# A nanobody against a helical face of an integrase

The binder, a nanobody, covers a mostly helical patch of an integrase from Burkholderiales, where leucines and valines lie beside a tyrosine and two arginines. None of these designs has been made or tested, so all structures and binding outcomes are computed.

Target sequence: MPPHQPARTYNSAFNTGFREWLRKVTSTTDDATKLACEQLRLEQVKKLIGDLLGAHVSDMSARDLRVYLRIVLASQIDSIREVRFECFDLMCRKISEPVAVRQLQTLDTLIA

Starting binder: EVQLVESGGGLVQPGGSLRLSCAASGSISSTGFMAWYRQAPGKGRELVAGILLPGGTYYADSVKGRFTISRDNAKNTLYLQMNSLRPEDTAVYYCAFISREQVLNDDPPYWGQGTLVTVSS

Predicted starting complex, target first:
């Protein structure tokens, strides 16, 4: 019997059309447009990780807290890409592997 | 270089209140994490409350609703208002700060010297 979890993802507040628009915009070559889209994606990642792991901050080890802070204080998507595995491992340990696997797909879409 | 100095600890009866202060000097960046940790006798150091710069606040479950973290940007001072104190809140309380750059570089945080809080009848 798998543990009960809502079927909805935590990114349900953002529709598919907006995410498609972001992807289309980032494929253009204008540097100012690319920077604006990166900042929007960065905000989405911070919200996702804050919503998933924020309640666990007081229970994190120093190492785990640094992974969390690296994400929520990030100024660039590259900083998050560098700790992708550590973020996934943290989600597995603080929440569950099934949720972590599902949420990693969302994270990968945002940091691609 | 950042220096942190805690104050406001002391002896208080159960149910009482204290306000801890952490004066920060030096160059505090606009992005980072400031926090209060505590270490009770014979125990490890644990996060009590923290505040993202910028961002929200975090509290240990054992202190939610009783403790409030806040920051005075103009004075560069972090506060911990502690209400409804219990004997199990007895500990040395430490102020900590880590900048975004320190997180990225795996640099250690800054720590204060600690201030003792004793809750005893």
């Amino acid at each position: 019997m798998p543990p009960h979890q809502p079927a909805r993802t935590y990114n349900s507040a953002f529709n598919t059309g907006f995410r498609e628009w972001l992807r289309k915009v980032t494929s253009t070559t204008d540097d100012a447009t690319k920077l604006a889209c990166e900042q929007l994606r960065l905000e989405q990642v911070k919200k996702l990780i804050g919503d998933l792991l924020g309640a666990h901050v007081s229970d994190m080890s120093a190492r785990d807290l640094r992974v969390y802070l690296r994400i929520v204080l990030a100024s660039q998507i590259d900083s998050i890409r560098e700790v992708r595995f550590e973020c996934f491992d943290l989600m597995c340990r603080k929440i569950s592997e099934p949720v972590a696997v599902r949420q990693l797909q969302t994270l990968d879409t945002l940091i691609a | 270089e950042v220096q942190l100095v805690e104050s406001g600890g002391g002896l208080v009866q159960p149910g009482g209140s204290l306000r801890l202060s952490c004066a920060a000097s030096g160059s505090i960046s606009s992005t980072g994490f400031m926090a209060w940790y505590r270490q009770a006798p014979g125990k490890g150091r644990e996060l009590v409350a923290g505040i993202l710069l910028p961002g929200g606040t975090y509290y240990a479950d054992s202190v939610k609703g009783r403790f409030t973290i806040s920051r005075d940007n103009a004075k560069n001072t972090l506060y911990l208002q502690m209400n409804s104190l219990r004997p199990e809140d007895t500990a040395v309380y430490y102020c900590a700060f880590i900048s975004r750059e320190q997180v990225l570089n795996d640099d250690p945080p800054y720590w204060g010297q600690g201030t003792l809080v004793t809750v005893s009848s």

Numbering is sequential along each chain, with no antibody scheme. Each step edits the best design so far, always in the nanobody's binding loops (CDRs).

## CDR2 position 58 and the ends of CDR3

Would Y58L strengthen the binder's grip? In CDR2, Y58 rests against target G54, V57 and Y68 and hydrogen-bonds to Y68. No, the predicted grip is far weaker. No reliable pose emerges, perhaps because leucine supplies neither the ring nor the hydroxyl.

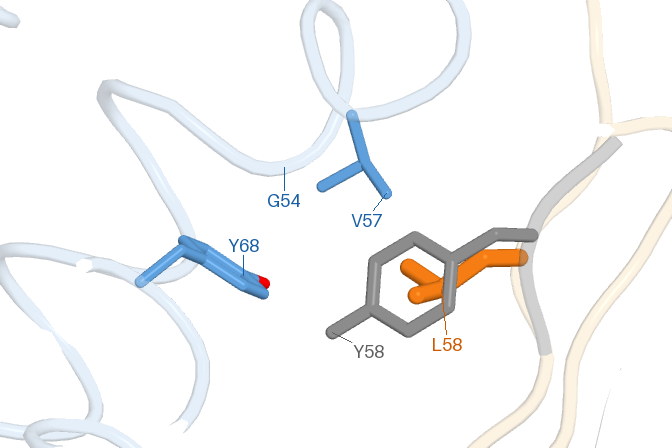
Y58L near target G54, V57 and Y68, with the old side chain gray, the new one orange and target residues blue. These views use one predicted model apiece and draw its polar contacts as dashes; the text counts only contacts that most of the models share.

Does Y58F+P108Y improve or worsen binding? It removes the hydroxyl from Y58 and replaces a CDR3 proline that grazes target R66. It greatly worsens predicted binding. The binder's placement becomes uncertain, and either the lost hydroxyl or the altered loop could be responsible.

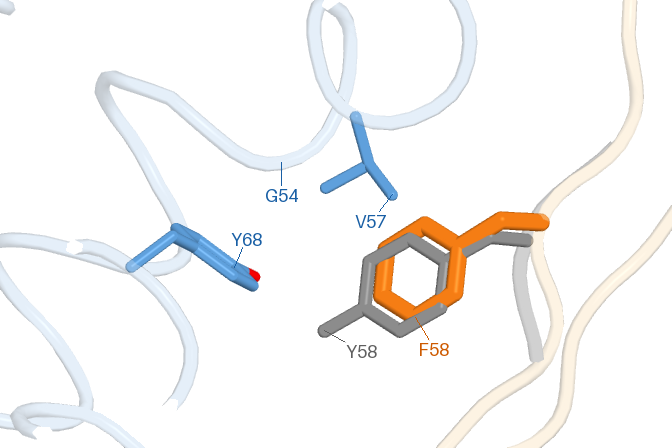
Y58F beside target G54, V57 and Y68.

Does I98R+P108G strengthen binding? Both CDR3 residues brush target R66, and I98 also brushes L69. No, computed binding gets much weaker, with no dependable pose. A positive charge near target R66 or a looser loop might explain it.

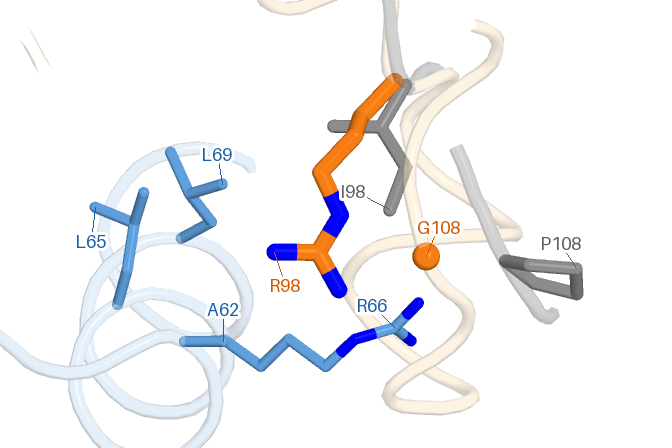
I98R+P108G on the earlier pose, near target L65, R66 and L69.

What's the binding verdict on Y58W, which replaces the tyrosine lying against target G54, V57 and Y68? Unfavorable: far weaker predicted binding and no convincing pose. Aromatic character alone seems insufficient, and tyrosine's size and hydroxyl may both matter.

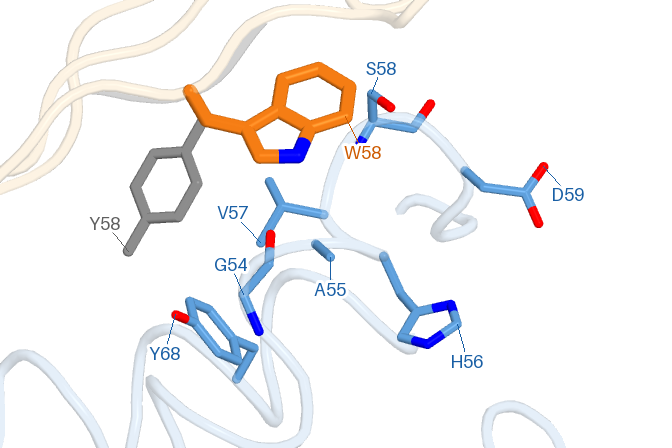
Y58W on the earlier pose, near target G54, V57 and Y68.

## Around target L69 and L73

Would V103I strengthen the grip? In CDR3, V103 sits against target L69 and R70. Yes, the modelled grip is far stronger, and the edit is carried forward. Isoleucine keeps both contacts and gains a backbone hydrogen bond with target R66, suggesting that the loop settles more snugly in this design.

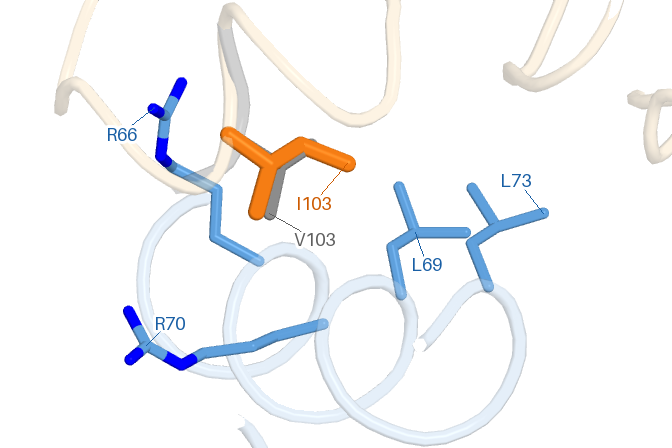
V103I among target R66, L69, R70 and L73.

Can you tell whether T31S+L52V improves or worsens binding? T31 in CDR1 touches target L73, while L52 in CDR2 covers V72 and L73. It sharply worsens predicted binding. The pose shifts, with S31 only grazing target L73 and V52 losing V72. The shorter side chains probably cover this hydrophobic patch less well.

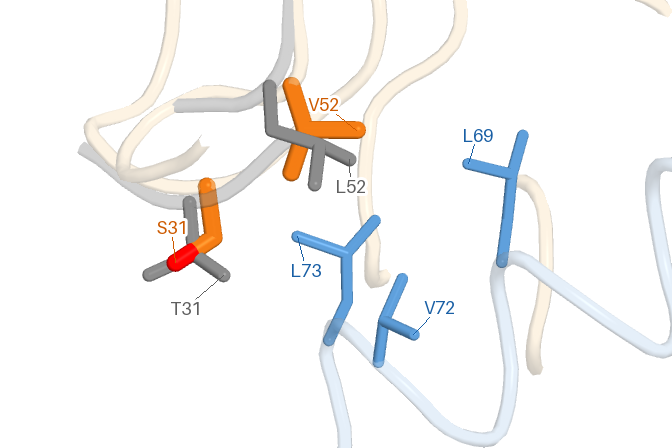
T31S+L52V near target L69, V72 and L73.

Does L52V alone, shortening the leucine over target V72 and L73, strengthen binding? No, computed binding gets far weaker. The binder shifts, and V52 meets target W21 instead. This edit is damaging by itself, plausibly because valine lacks leucine's reach.

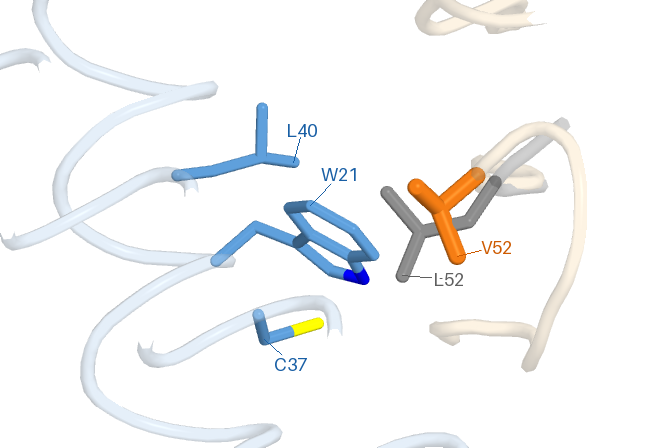
L52V near target W21, C37 and L40, with the old binder laid onto the new pose.

What's the verdict on R100G+D106E? In CDR3, R100 lies along target L73, A74 and S75, while D106 skims R66. Unfavorable: much weaker predicted binding, without a trustworthy pose. Glycine gives up arginine's long packing surface, though the longer acid at 106 may contribute.

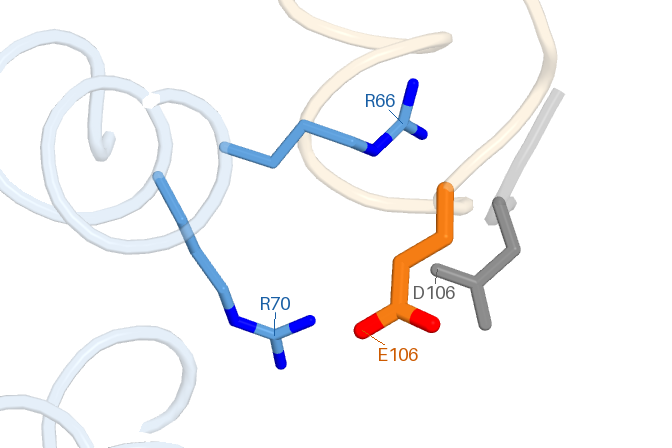
D106E on the earlier pose, beside target R66 and R70.

Would R100L+I103Y tighten the grip? Binder R100 contacts target L73, A74 and S75; binder I103 touches L69 and R70 and has the backbone bond with R66. No, the modelled grip weakens greatly, and no clear placement emerges. Tyrosine may crowd the helix, or leucine may fall short of arginine's span.

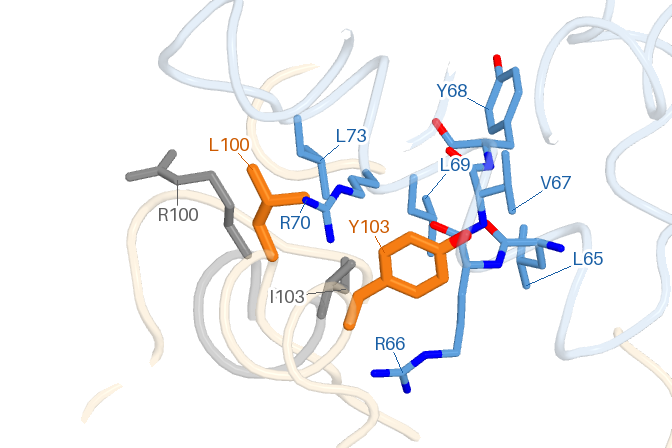
R100L+I103Y on the earlier pose, near target R66, L69, R70 and L73.

Does F33Y+R100N improve or worsen binding? F33 in CDR1 presses on target L69, and binder R100 spans L73 to S75. It worsens predicted binding severely, leaving the pose unresolved. A hydroxyl beside leucine could be costly to bury, and asparagine offers less packing surface than arginine.

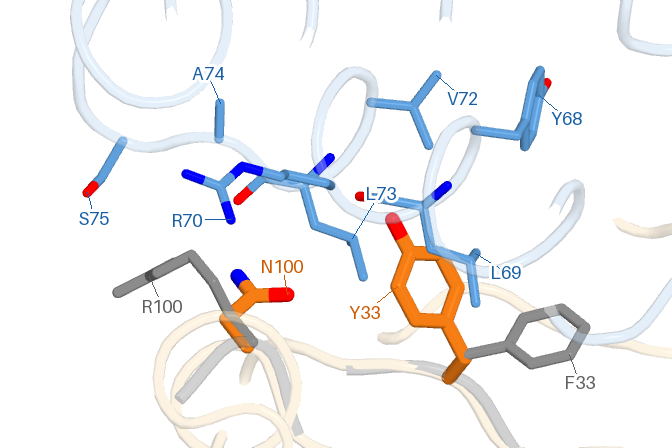
F33Y+R100N on the earlier pose, near target L69, L73, A74 and S75.

## CDR2 and the CDR3 stretch facing target R70

Does G56P+I103V strengthen binding? G56 in CDR2 has no lasting target contact, while binder I103 engages target R66, L69 and R70. Yes, predicted binding strengthens, and both edits are carried forward. V103 keeps the packing but loses the backbone bond, and P56 makes no consistent contact either.

This design differs from the start only by G56P, so proline accounts for the gain over that design. The contacts do not explain why, although proline may stiffen CDR2 in a useful shape.

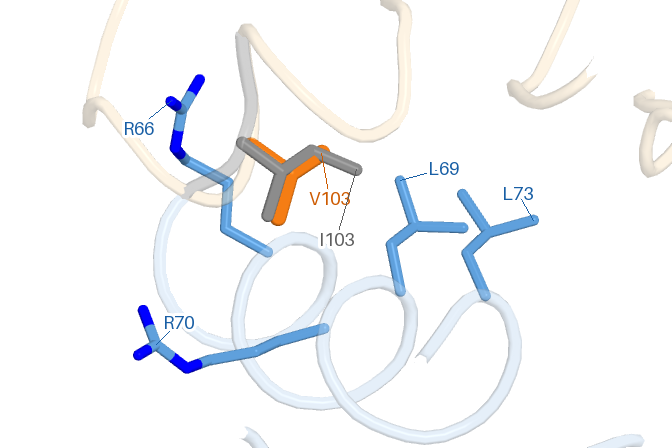
I103V among target R66, L69, R70 and L73.

What's the verdict on T31H+L104F+D107G? Binder T31 touches target L73; in CDR3, L104 leans on target R70 and D107 has a backbone hydrogen bond with R66. Favorable: stronger computed binding, so all three join the best design so far.

F104 spreads over target R70, L73, A74 and S79, and G107 retains the backbone bond. H31 has no stable contact, and framework L47 loses target V57. The ring's broader coverage may outweigh these losses, but no edit can take sole credit.

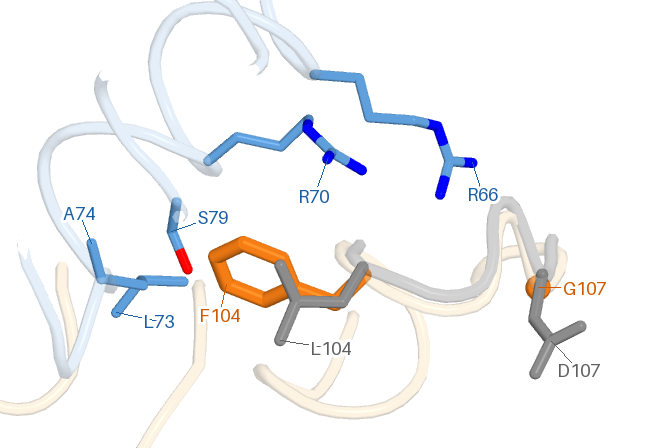
L104F+D107G near target R66, R70, L73, A74 and S79.

Would L52Y+V103N strengthen the grip? Binder L52 covers target V72 and L73, and binder V103 covers L69 and R70. No, the predicted grip is far weaker. In a different pose, Y52 meets target W21 and L40, while N103 touches target K47 and hydrogen-bonds to D51. Added bulk at 52 or polarity at 103 may suit the original patch poorly.

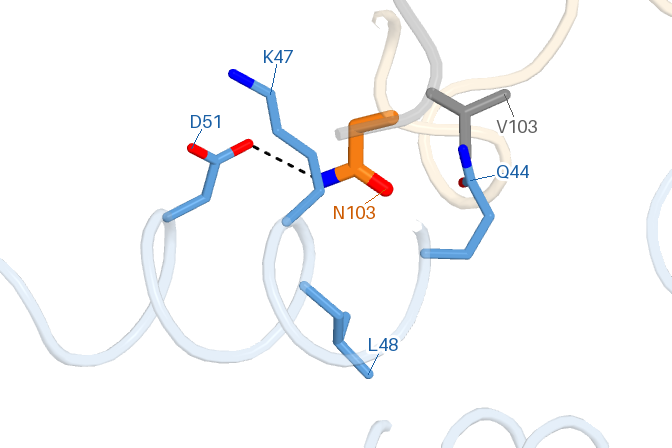
V103N near target K47 and D51, with the old binder laid onto the new pose.

Can you tell whether F33I+V103G+F104E improves or worsens binding? Binder F33 and V103 share target L69, V103 also meets R70, and binder F104 covers R70, L73, A74 and S79. It greatly worsens modelled binding, and no credible pose remains. The combined loss of hydrophobic surface probably outweighs any attraction between glutamate and target R70.

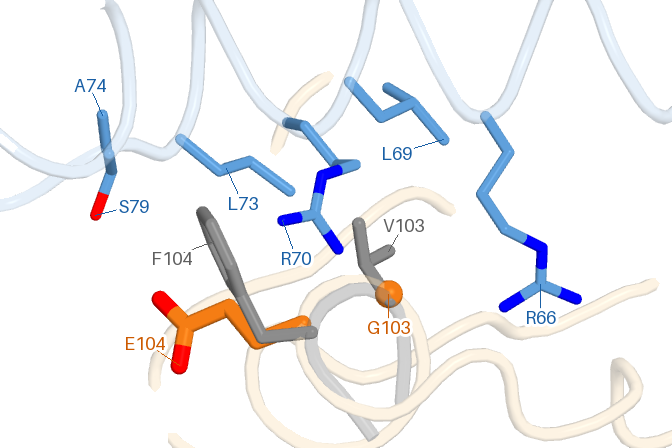
V103G+F104E on the earlier pose, near target L69, R70, L73 and S79.

## Near target R66 and Y68

Does D106Y strengthen binding? In CDR3, D106 only brushes target R66 and R70. No, predicted binding stays about the same, and the edit is not kept. Y106 lies against both arginines, while binder V103 and F104 gain backbone hydrogen bonds with target R66 and R70, respectively. Losing a negative charge near the arginines may offset these contacts.

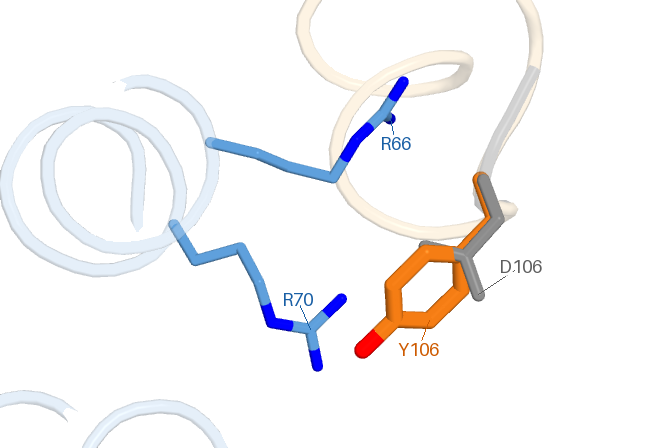
D106Y beside target R66 and R70.

What's the verdict on Y58I+P109Y? Binder Y58 contacts target G54, V57 and Y68, hydrogen-bonding to the last, and P109 in CDR3 grazes target R66. Unfavorable: far weaker computed binding. I58 retains only target V57, and Y109 merely skims target L65, R66 and L69. Losing Y58 is a likely cause, given the earlier edits there, though P109Y may contribute.

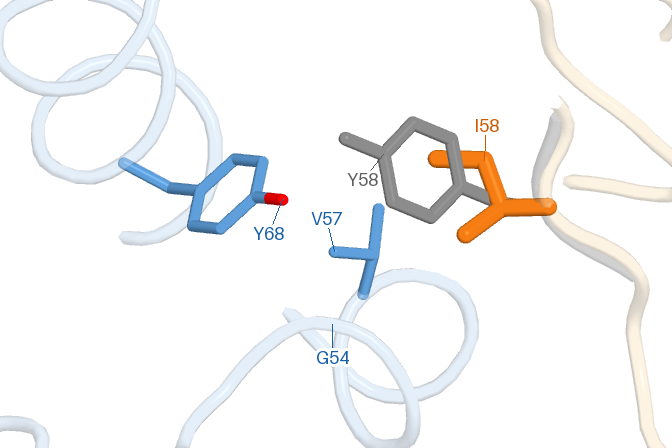
Y58I beside target G54, V57 and Y68.

## The whole interface

The best design overall carries T31H+G56P+L104F+D107G and is predicted to bind far better than the start.

Final binder: EVQLVESGGGLVQPGGSLRLSCAASGSISSHGFMAWYRQAPGKGRELVAGILLPGPTYYADSVKGRFTISRDNAKNTLYLQMNSLRPEDTAVYYCAFISREQVFNDGPPYWGQGTLVTVSS

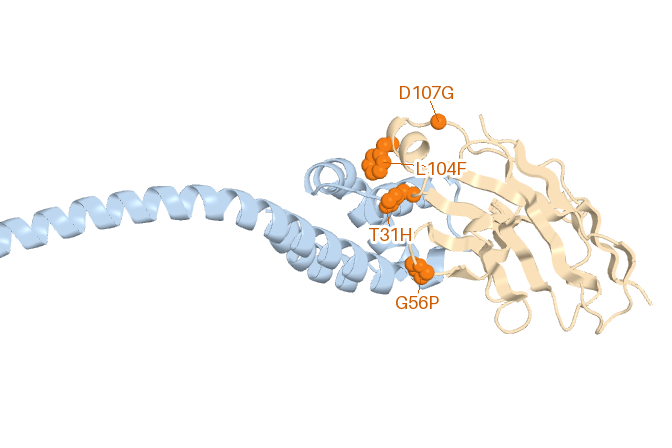
The final complex, with the target pale blue, the binder pale orange and side chains changed from the start as orange spheres.

The predictions favor close hydrophobic coverage of the target helix bearing L69, V72 and L73. On the binder, that means phenylalanine at 33, leucine at 52, valine or isoleucine at 103, the long arginine at 100, and phenylalanine at 104 reaching toward target A74 and S79. The preferences at 33, 100 and 104 are less certain because they rest on combined edits.

They also favor tyrosine at binder position 58, hydrogen-bonded to target Y68, proline at binder position 56, and a CDR3 that keeps backbone hydrogen bonds with target R66. They argue against replacing Y58, shortening L52, or combining edits that shrink R100 or make position 103 bulky, polar or bare.